# Design review: a minibinder for a bacterial DUF1330 domain-containing protein

Target, the DUF1330 domain-containing protein: MAKGYWLATGRINDPRGFMVYAAAAEAYLQKCGAKMFIRDAHTDVREGNPGHLTVLIEFPTVEAAKAAYEAPEYQDMIRLRAPNSEACFSILEEGDKLAR

Starting minibinder, 84 residues: SKEEREVLAKLGKPVAAYVIQKMKAVIANPKLSRRLREAGKKVLKLAKGLKKAVQNGEDVKEKAQEVAMKYVKLEGEVWEELNQ

Predicted starting complex, target first:
């Protein structure tokens, strides 16, 4: 099965509130069978303005990645993340979708 | 805010339980320095205090923030020591 991914870029505006989200999310993601592939607060940005924080998390499938995001438990955690940070958050499936 | 306080009340118990689990593993790990294992004992105590505060219906914002900040810092130091 193709893997699913959470990709987020952005910035931490209030570390005290954000770290509560980070701890809660880590506990939750362990239950989801997710792997924290990248969590980098000092992103080497070469072009654009994505912010200093990059997070890449792998799930067993894209369906699992979507379900984890949509679950009420994670939706509650967004209420801690969103006021304390800025992020562009995408859910992706493994593979080159433009390849022929 | 009232919404933030309500979410922290919901999340305090799972955060505390997770940090307790992780700190017990740190304390029991013979590959870690005594300094890091002792730091783990301190974070463990804070996480148990958070768990009790949640159970007692206390306002947990400051305790949750302190536990989370210290947990993340300690886990970074643990990772560095184990991956030198």
């Amino acid at each position: 099965m193709a893997k699913g991914y959470w990709l987020a870029t952005g910035r931490i505006n209030d570390p005290r509130g954000f770290m509560v989200y980070a701890a809660a999310a880590e506990a939750y993601l362990q239950k989801c069978g997710a792997k924290m592939f990248i969590r980098d607060a000092h992103t080497d940005v070469r072009e654009g303005n994505p912010g200093h924080l990059t997070v890449l998390i792998e799930f067993p499938t894209v369906e699992a990645a979507k379900a984890a995001y949509e679950a009420p438990e994670y939706q509650d955690m967004i209420r801690l993340r969103a006021p304390n940070s800025e992020a562009c958050f995408s859910i992706l499936e493994e593979g080159d979708k433009l390849a022929r | 805010s009232k919404e933030e306080r309500e979410v922290l009340a919901k999340l305090g118990k799972p955060v505390a339980a997770y940090v307790i689990q992780k700190m017990k593993a740190v304390i029991a790990n013979p590959k870690l320095s005594r300094r890091l294992r002792e730091a783990g004992k301190k974070v463990l105590k804070l996480a148990k205090g958070l768990k009790k505060a949640v159970q007692n219906g206390e306002d947990v914002k400051e305790k949750a923030q302190e536990v989370a900040m210290k947990y993340v810092k300690l886990e970074g130091e643990v990772w560095e020591e184990l991956n030198q």

The site lay mainly on two helical stretches of the target, P15 to Q30 and D76 to L80. Its nonpolar surface, including M19, V20, A23, A24, M77 and L80, was bordered by the charged R16, E26, D76 and R79. Helix 1 of the binder reached across both stretches, while helix 3 lay along the first.

All structures and outcomes here were computed with a structural model and remain unverified predictions. Each step mutated the best binder design so far and was compared with it.

## 1. A68Y

Binder A68, in helix 3, rested against target M19 and V20. Replacing it with tyrosine was predicted to impair binding severely, and the mutation was dropped. The variant could not be placed reliably on the target, probably because an aromatic ring did not fit where a methyl group had sat.

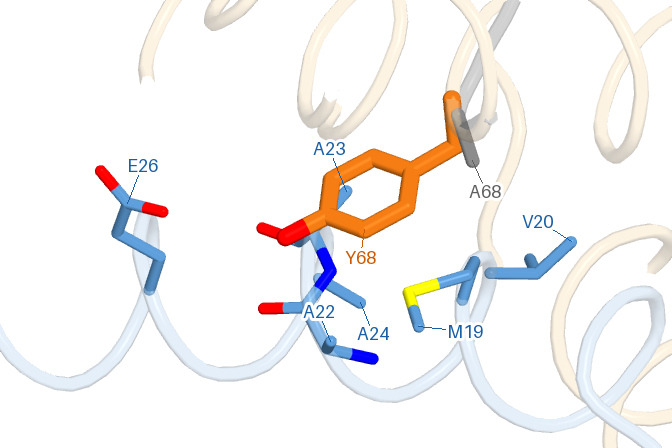
A68Y laid onto the earlier pose, with the old side chain gray, the new one orange, and target M19, V20, A22, A23, A24 and E26 blue. Throughout, dashed lines are the polar contacts of just the one model drawn; some don't hold up in repeat predictions, and the text doesn't count them.

## 2. Y71S

Serine replaced binder Y71, a helix 3 residue that lay against target E26 and hydrogen-bonded to it. The result was a large predicted loss, so tyrosine stayed. S71 made no lasting contact with the target. Serine also has a hydroxyl, but was presumably too short to reach E26 or replace the ring's packing.

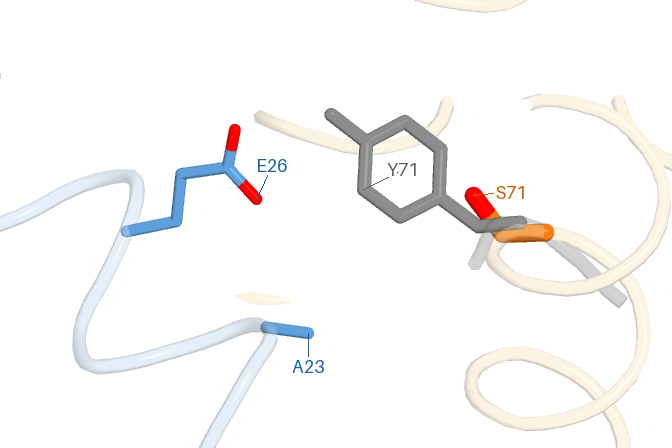
Y71S with target A23 and E26.

## 3. V7L

In helix 1, binder V7 touched target R79 and L80. Leucine here was predicted to improve binding and was carried forward. L7 kept both contacts and also reached target D76. Its extra length seems to have covered this patch better, even though binder E3 lost its packing and salt bridge with target R79, and binder L8 lost touch with target V20.

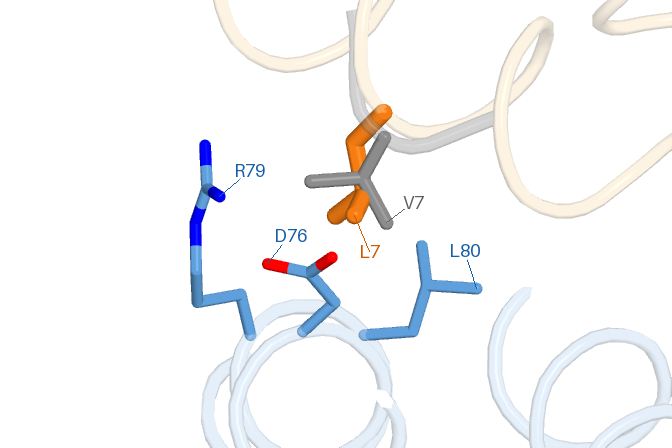
V7L with target D76, R79 and L80.

## 4. V72L

Binder V72, which met target M19 from helix 3, was lengthened to leucine. The variant was a better predicted binder and became the best design so far. M19 remained the only partner, so the gain may reflect a closer fit against that flexible, nonpolar side chain.

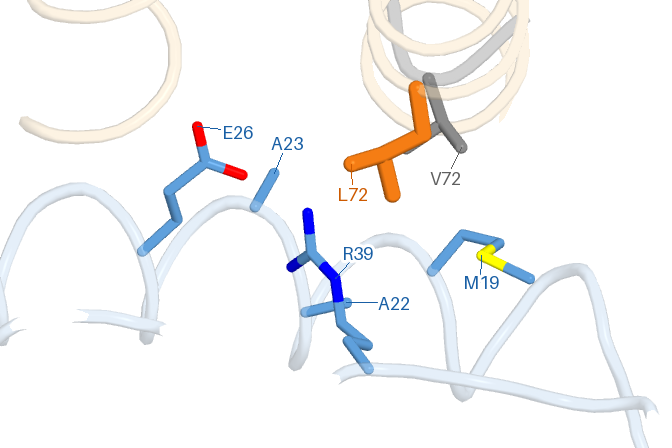
V72L with target M19, A22, A23, E26 and R39.

## 5. L72F

Phenylalanine then replaced binder L72 beside target M19. Predicted binding was about the same, and leucine was retained. The ring touched target M19, A22 and A23, and binder K10 gained packing against target D76. Leucine may already have supplied most of the useful nonpolar contact here.

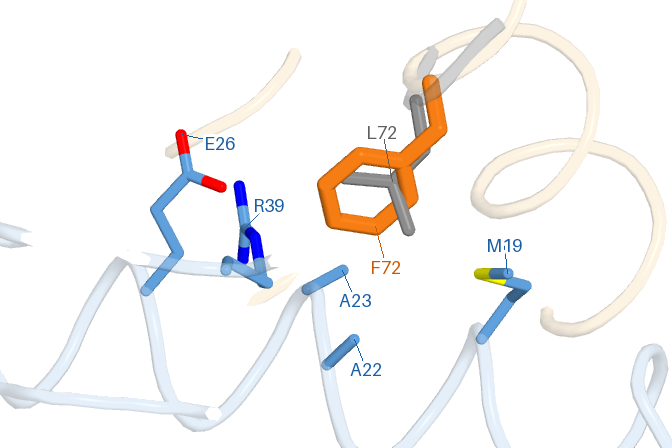
L72F with target M19, A22, A23, E26 and R39.

## 6. Y18M

Binder Y18, in helix 1, lay against target E26, A27 and Q30 and hydrogen-bonded to E26. A methionine variant was comparable by the score and was not kept. M18 lacked the hydrogen bond but touched the same residues plus target A23, while binder K22 formed a salt bridge with target E26. These changes may have offset one another.

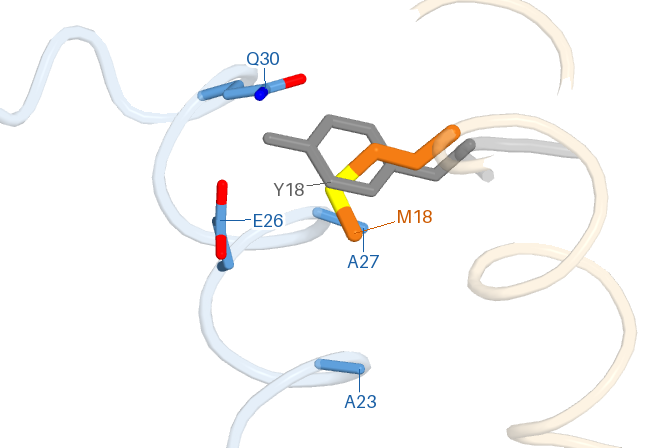
Y18M with target A23, E26, A27 and Q30.

## 7. K73E

This mutation reversed the charge of binder K73, a helix 3 residue with no stable target contact. It brought neither a predicted gain nor a loss, and lysine stayed. E73 also made no stable contact, which probably explains why the charge mattered little.

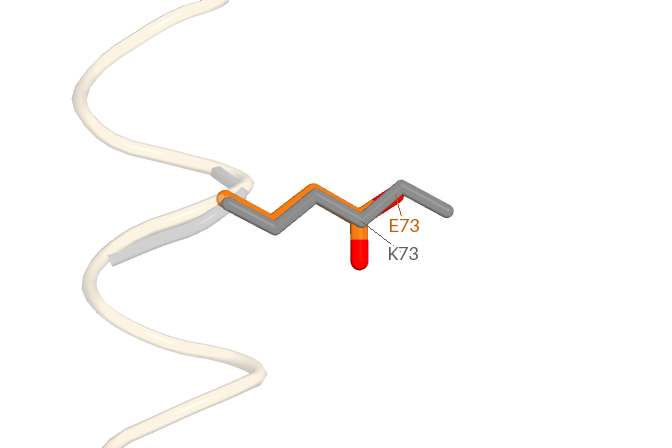
K73E, with no target residue near enough to be drawn.

## 8. A64V and A68N

Two helix 3 alanines were enlarged together: binder A64, which touched target V20, and binder A68, which touched target M19 and V20. The pair was far inferior by the score and was discarded. No reliable bound arrangement emerged. Crowding at position 68 would agree with step 1, and burying a polar amide could add to the cost, but the effect of A64V was not separated.

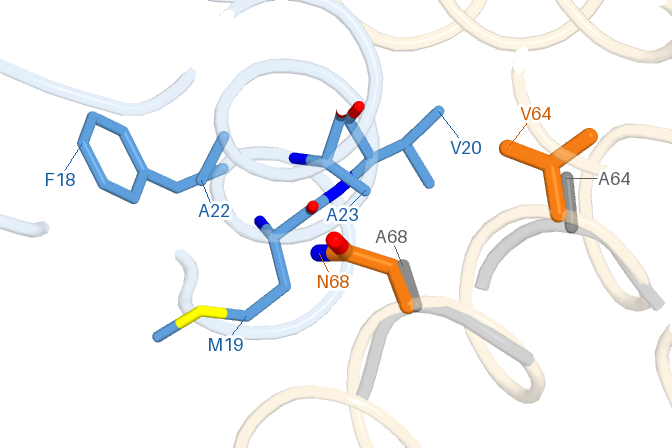
A68N and A64V laid onto the earlier pose, with target F18, M19, V20, A22 and A23.

## 9. A25E and Q65I

Glutamate replaced binder A25, which had no stable target contact in helix 1. Isoleucine replaced binder Q65, which lay against target R16 and V20 from helix 3 and hydrogen-bonded to R16. Predicted binding was essentially unchanged, and neither mutation was kept.

E25 stayed off the interface. I65 preserved the packing without the hydrogen bond, and binder E62 formed a salt bridge with target R16. The hydrogen bond therefore appeared dispensable, or at least replaceable.

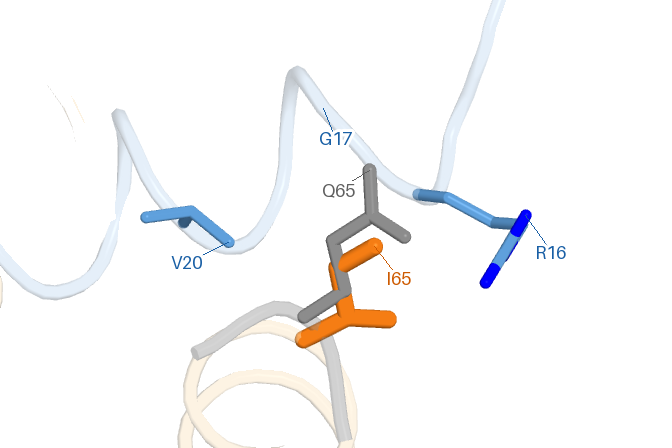
Q65I with target R16, G17 and V20.

## 10. Y18N

Binder Y18, with its hydrogen bond to target E26 and its contacts with E26, A27 and Q30, was shortened to asparagine. The variant was about level by the score and was set aside. N18 touched target A27 and hydrogen-bonded to Q30, suggesting that this position could exchange one set of contacts for another at little cost.

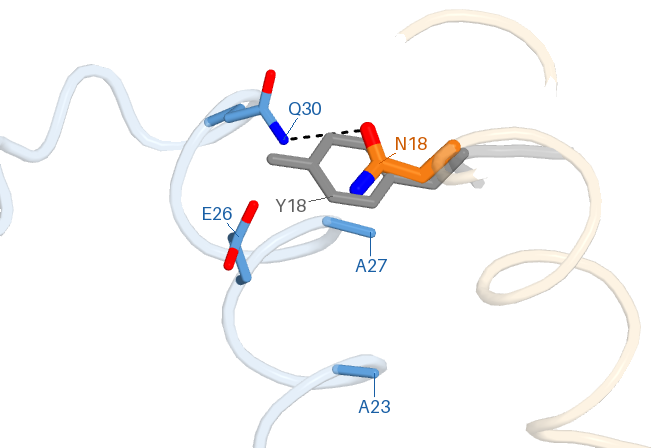
Y18N with target A23, E26, A27 and Q30.

## 11. L7Q

Glutamine replaced binder L7, which sat against target D76, R79 and L80. This was predicted to diminish binding greatly, so leucine remained. The binder adopted a different pose, in which Q7 had no lasting target contact. Taken with step 3, this suggested that a nonpolar side chain here helped anchor helix 1.

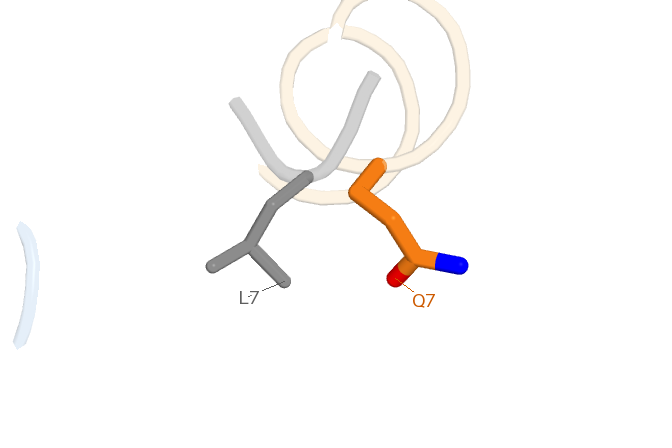
L7Q with the old binder laid onto the new pose and no target residue near enough to be drawn.

## 12. E75M

Binder E75, in helix 3, formed a salt bridge with R39 on a target strand, but also sat near the like-charged target E26. Methionine made no appreciable difference to predicted binding and was not adopted. M75 had no stable target contact, so losing an attraction and a repulsion together may have evened out.

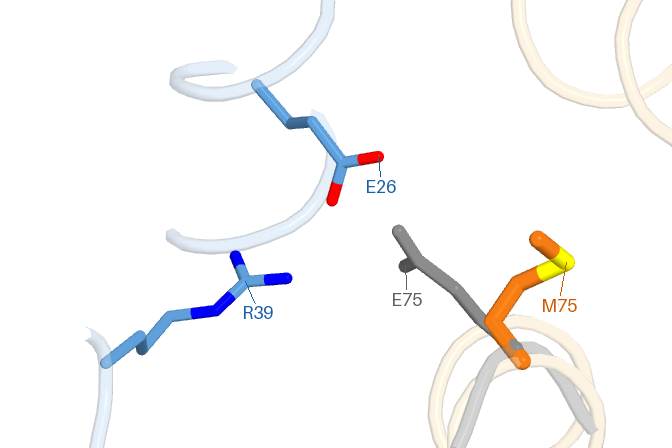
E75M with target E26 and R39.

## 13. Q65D

Aspartate replaced binder Q65, which touched target V20 and both touched and hydrogen-bonded to target R16. The variant was a far poorer predicted binder and was dropped. Its position on the target was uncertain, leaving no contacts to interpret. Since isoleucine was tolerated in step 9, the likely problem was a short, charged side chain beside nonpolar V20, despite the opposite charge of R16 nearby.

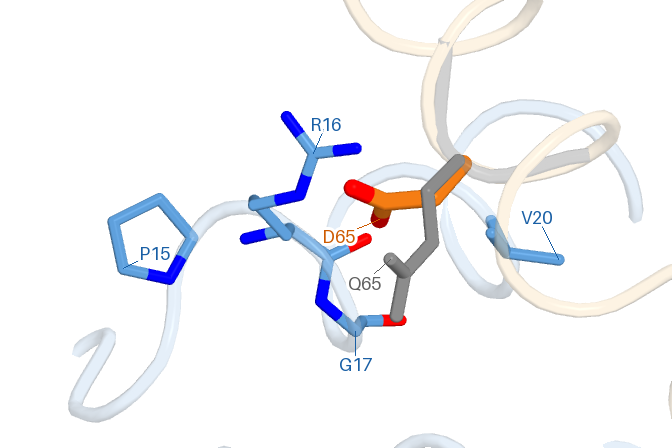
Q65D laid onto the earlier pose, with target P15, R16, G17 and V20.

## 14. L8Y and Y18L

In helix 1, tyrosine replaced binder L8, which touched target L80. Leucine replaced binder Y18, which touched target E26, A27 and Q30 and hydrogen-bonded to E26. Together they were predicted to boost binding, and both were carried forward.

Y8 spanned target V20 and L80, while L18 lay against target E26 and A27. Binder L7 lost contact with target D76, and binder Q65 lost its hydrogen bond to target R16. Bridging the two target helices with Y8 was a plausible source of the gain, but neither mutation was tried alone.

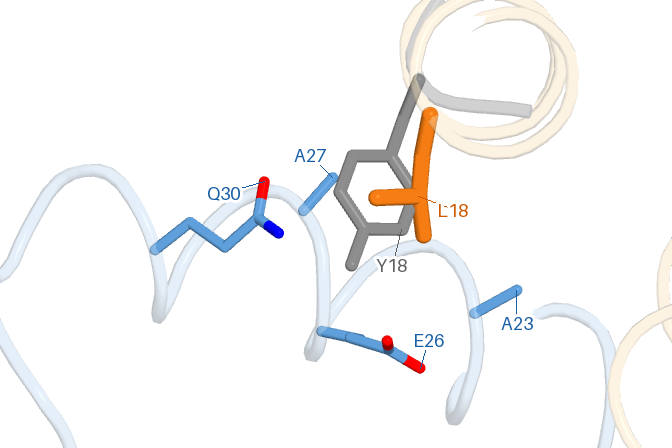
Y18L with target A23, E26, A27 and Q30.

## 15. P14I and V43I

Isoleucines replaced binder P14, which only grazed target A27 from helix 1, and binder V43, which had no stable target contact in helix 2. Predicted binding held about steady, and neither was kept. I14 met target A24, while I43 remained off the interface. The contacts did not explain why the added packing brought no benefit.

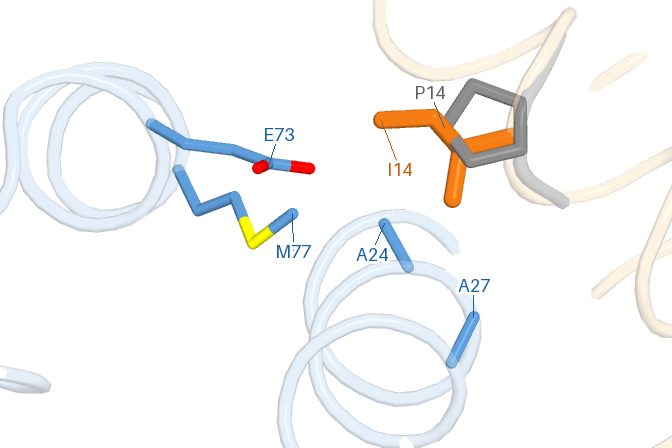
P14I with target A24, A27, E73 and M77.

## 16. E75M

Methionine replaced binder E75 in the design now carrying Y8 and L18, where the glutamate still paired with target R39 and lay near target E26. The variant was equivalent by the score, and glutamate stayed. As in step 12, M75 made no lasting contact, consistent with the two lost charge interactions roughly cancelling.

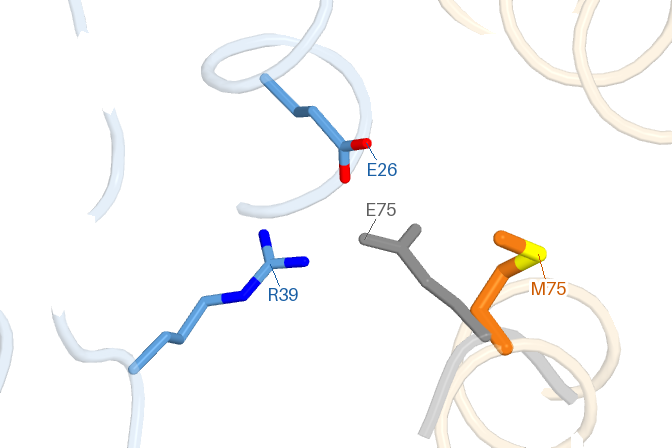
E75M with target E26 and R39.

## The best design and what the target wants

The best design overall: SKEERELYAKLGKPVAALVIQKMKAVIANPKLSRRLREAGKKVLKLAKGLKKAVQNGEDVKEKAQEVAMKYLKLEGEVWEELNQ

It carried V7L, L8Y, Y18L and V72L and was a far better predicted binder than the start, with a confidently modelled interface.

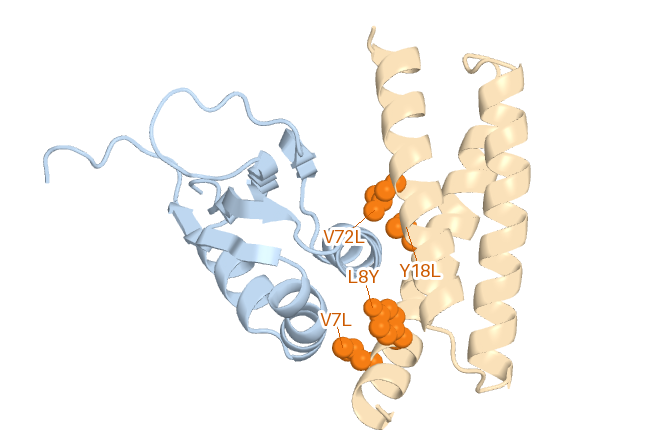
The whole final complex, with the target pale blue, the binder pale orange and the side chains that differ from the start as orange spheres.

The predictions favored nonpolar coverage of both helical stretches of the target. On binder helix 1, that meant leucine at position 7 against target R79 and L80. Tyrosine at 8, spanning target V20 and L80, was favored in combination with leucine at 18. Binder L11 and V15 covered target A23, A24, M77 and L80, and binder K10 and K22 paired with target D76 and E26 respectively, though none of these four was varied.

On binder helix 3, the predictions favored a small alanine at 68 against target M19 and V20, tyrosine at 71 against target E26, and leucine at 72 against target M19, with phenylalanine comparable. Position 65 appeared to need a side chain able to pack against target R16 and V20, as glutamine and isoleucine did. Binder positions 18, 73 and 75 tolerated the alternatives tried.

The changes to avoid, by these predictions, were bulk at 68 (tyrosine alone, or asparagine together with valine at 64), a short serine at 71, polar glutamine at 7 and aspartate at 65.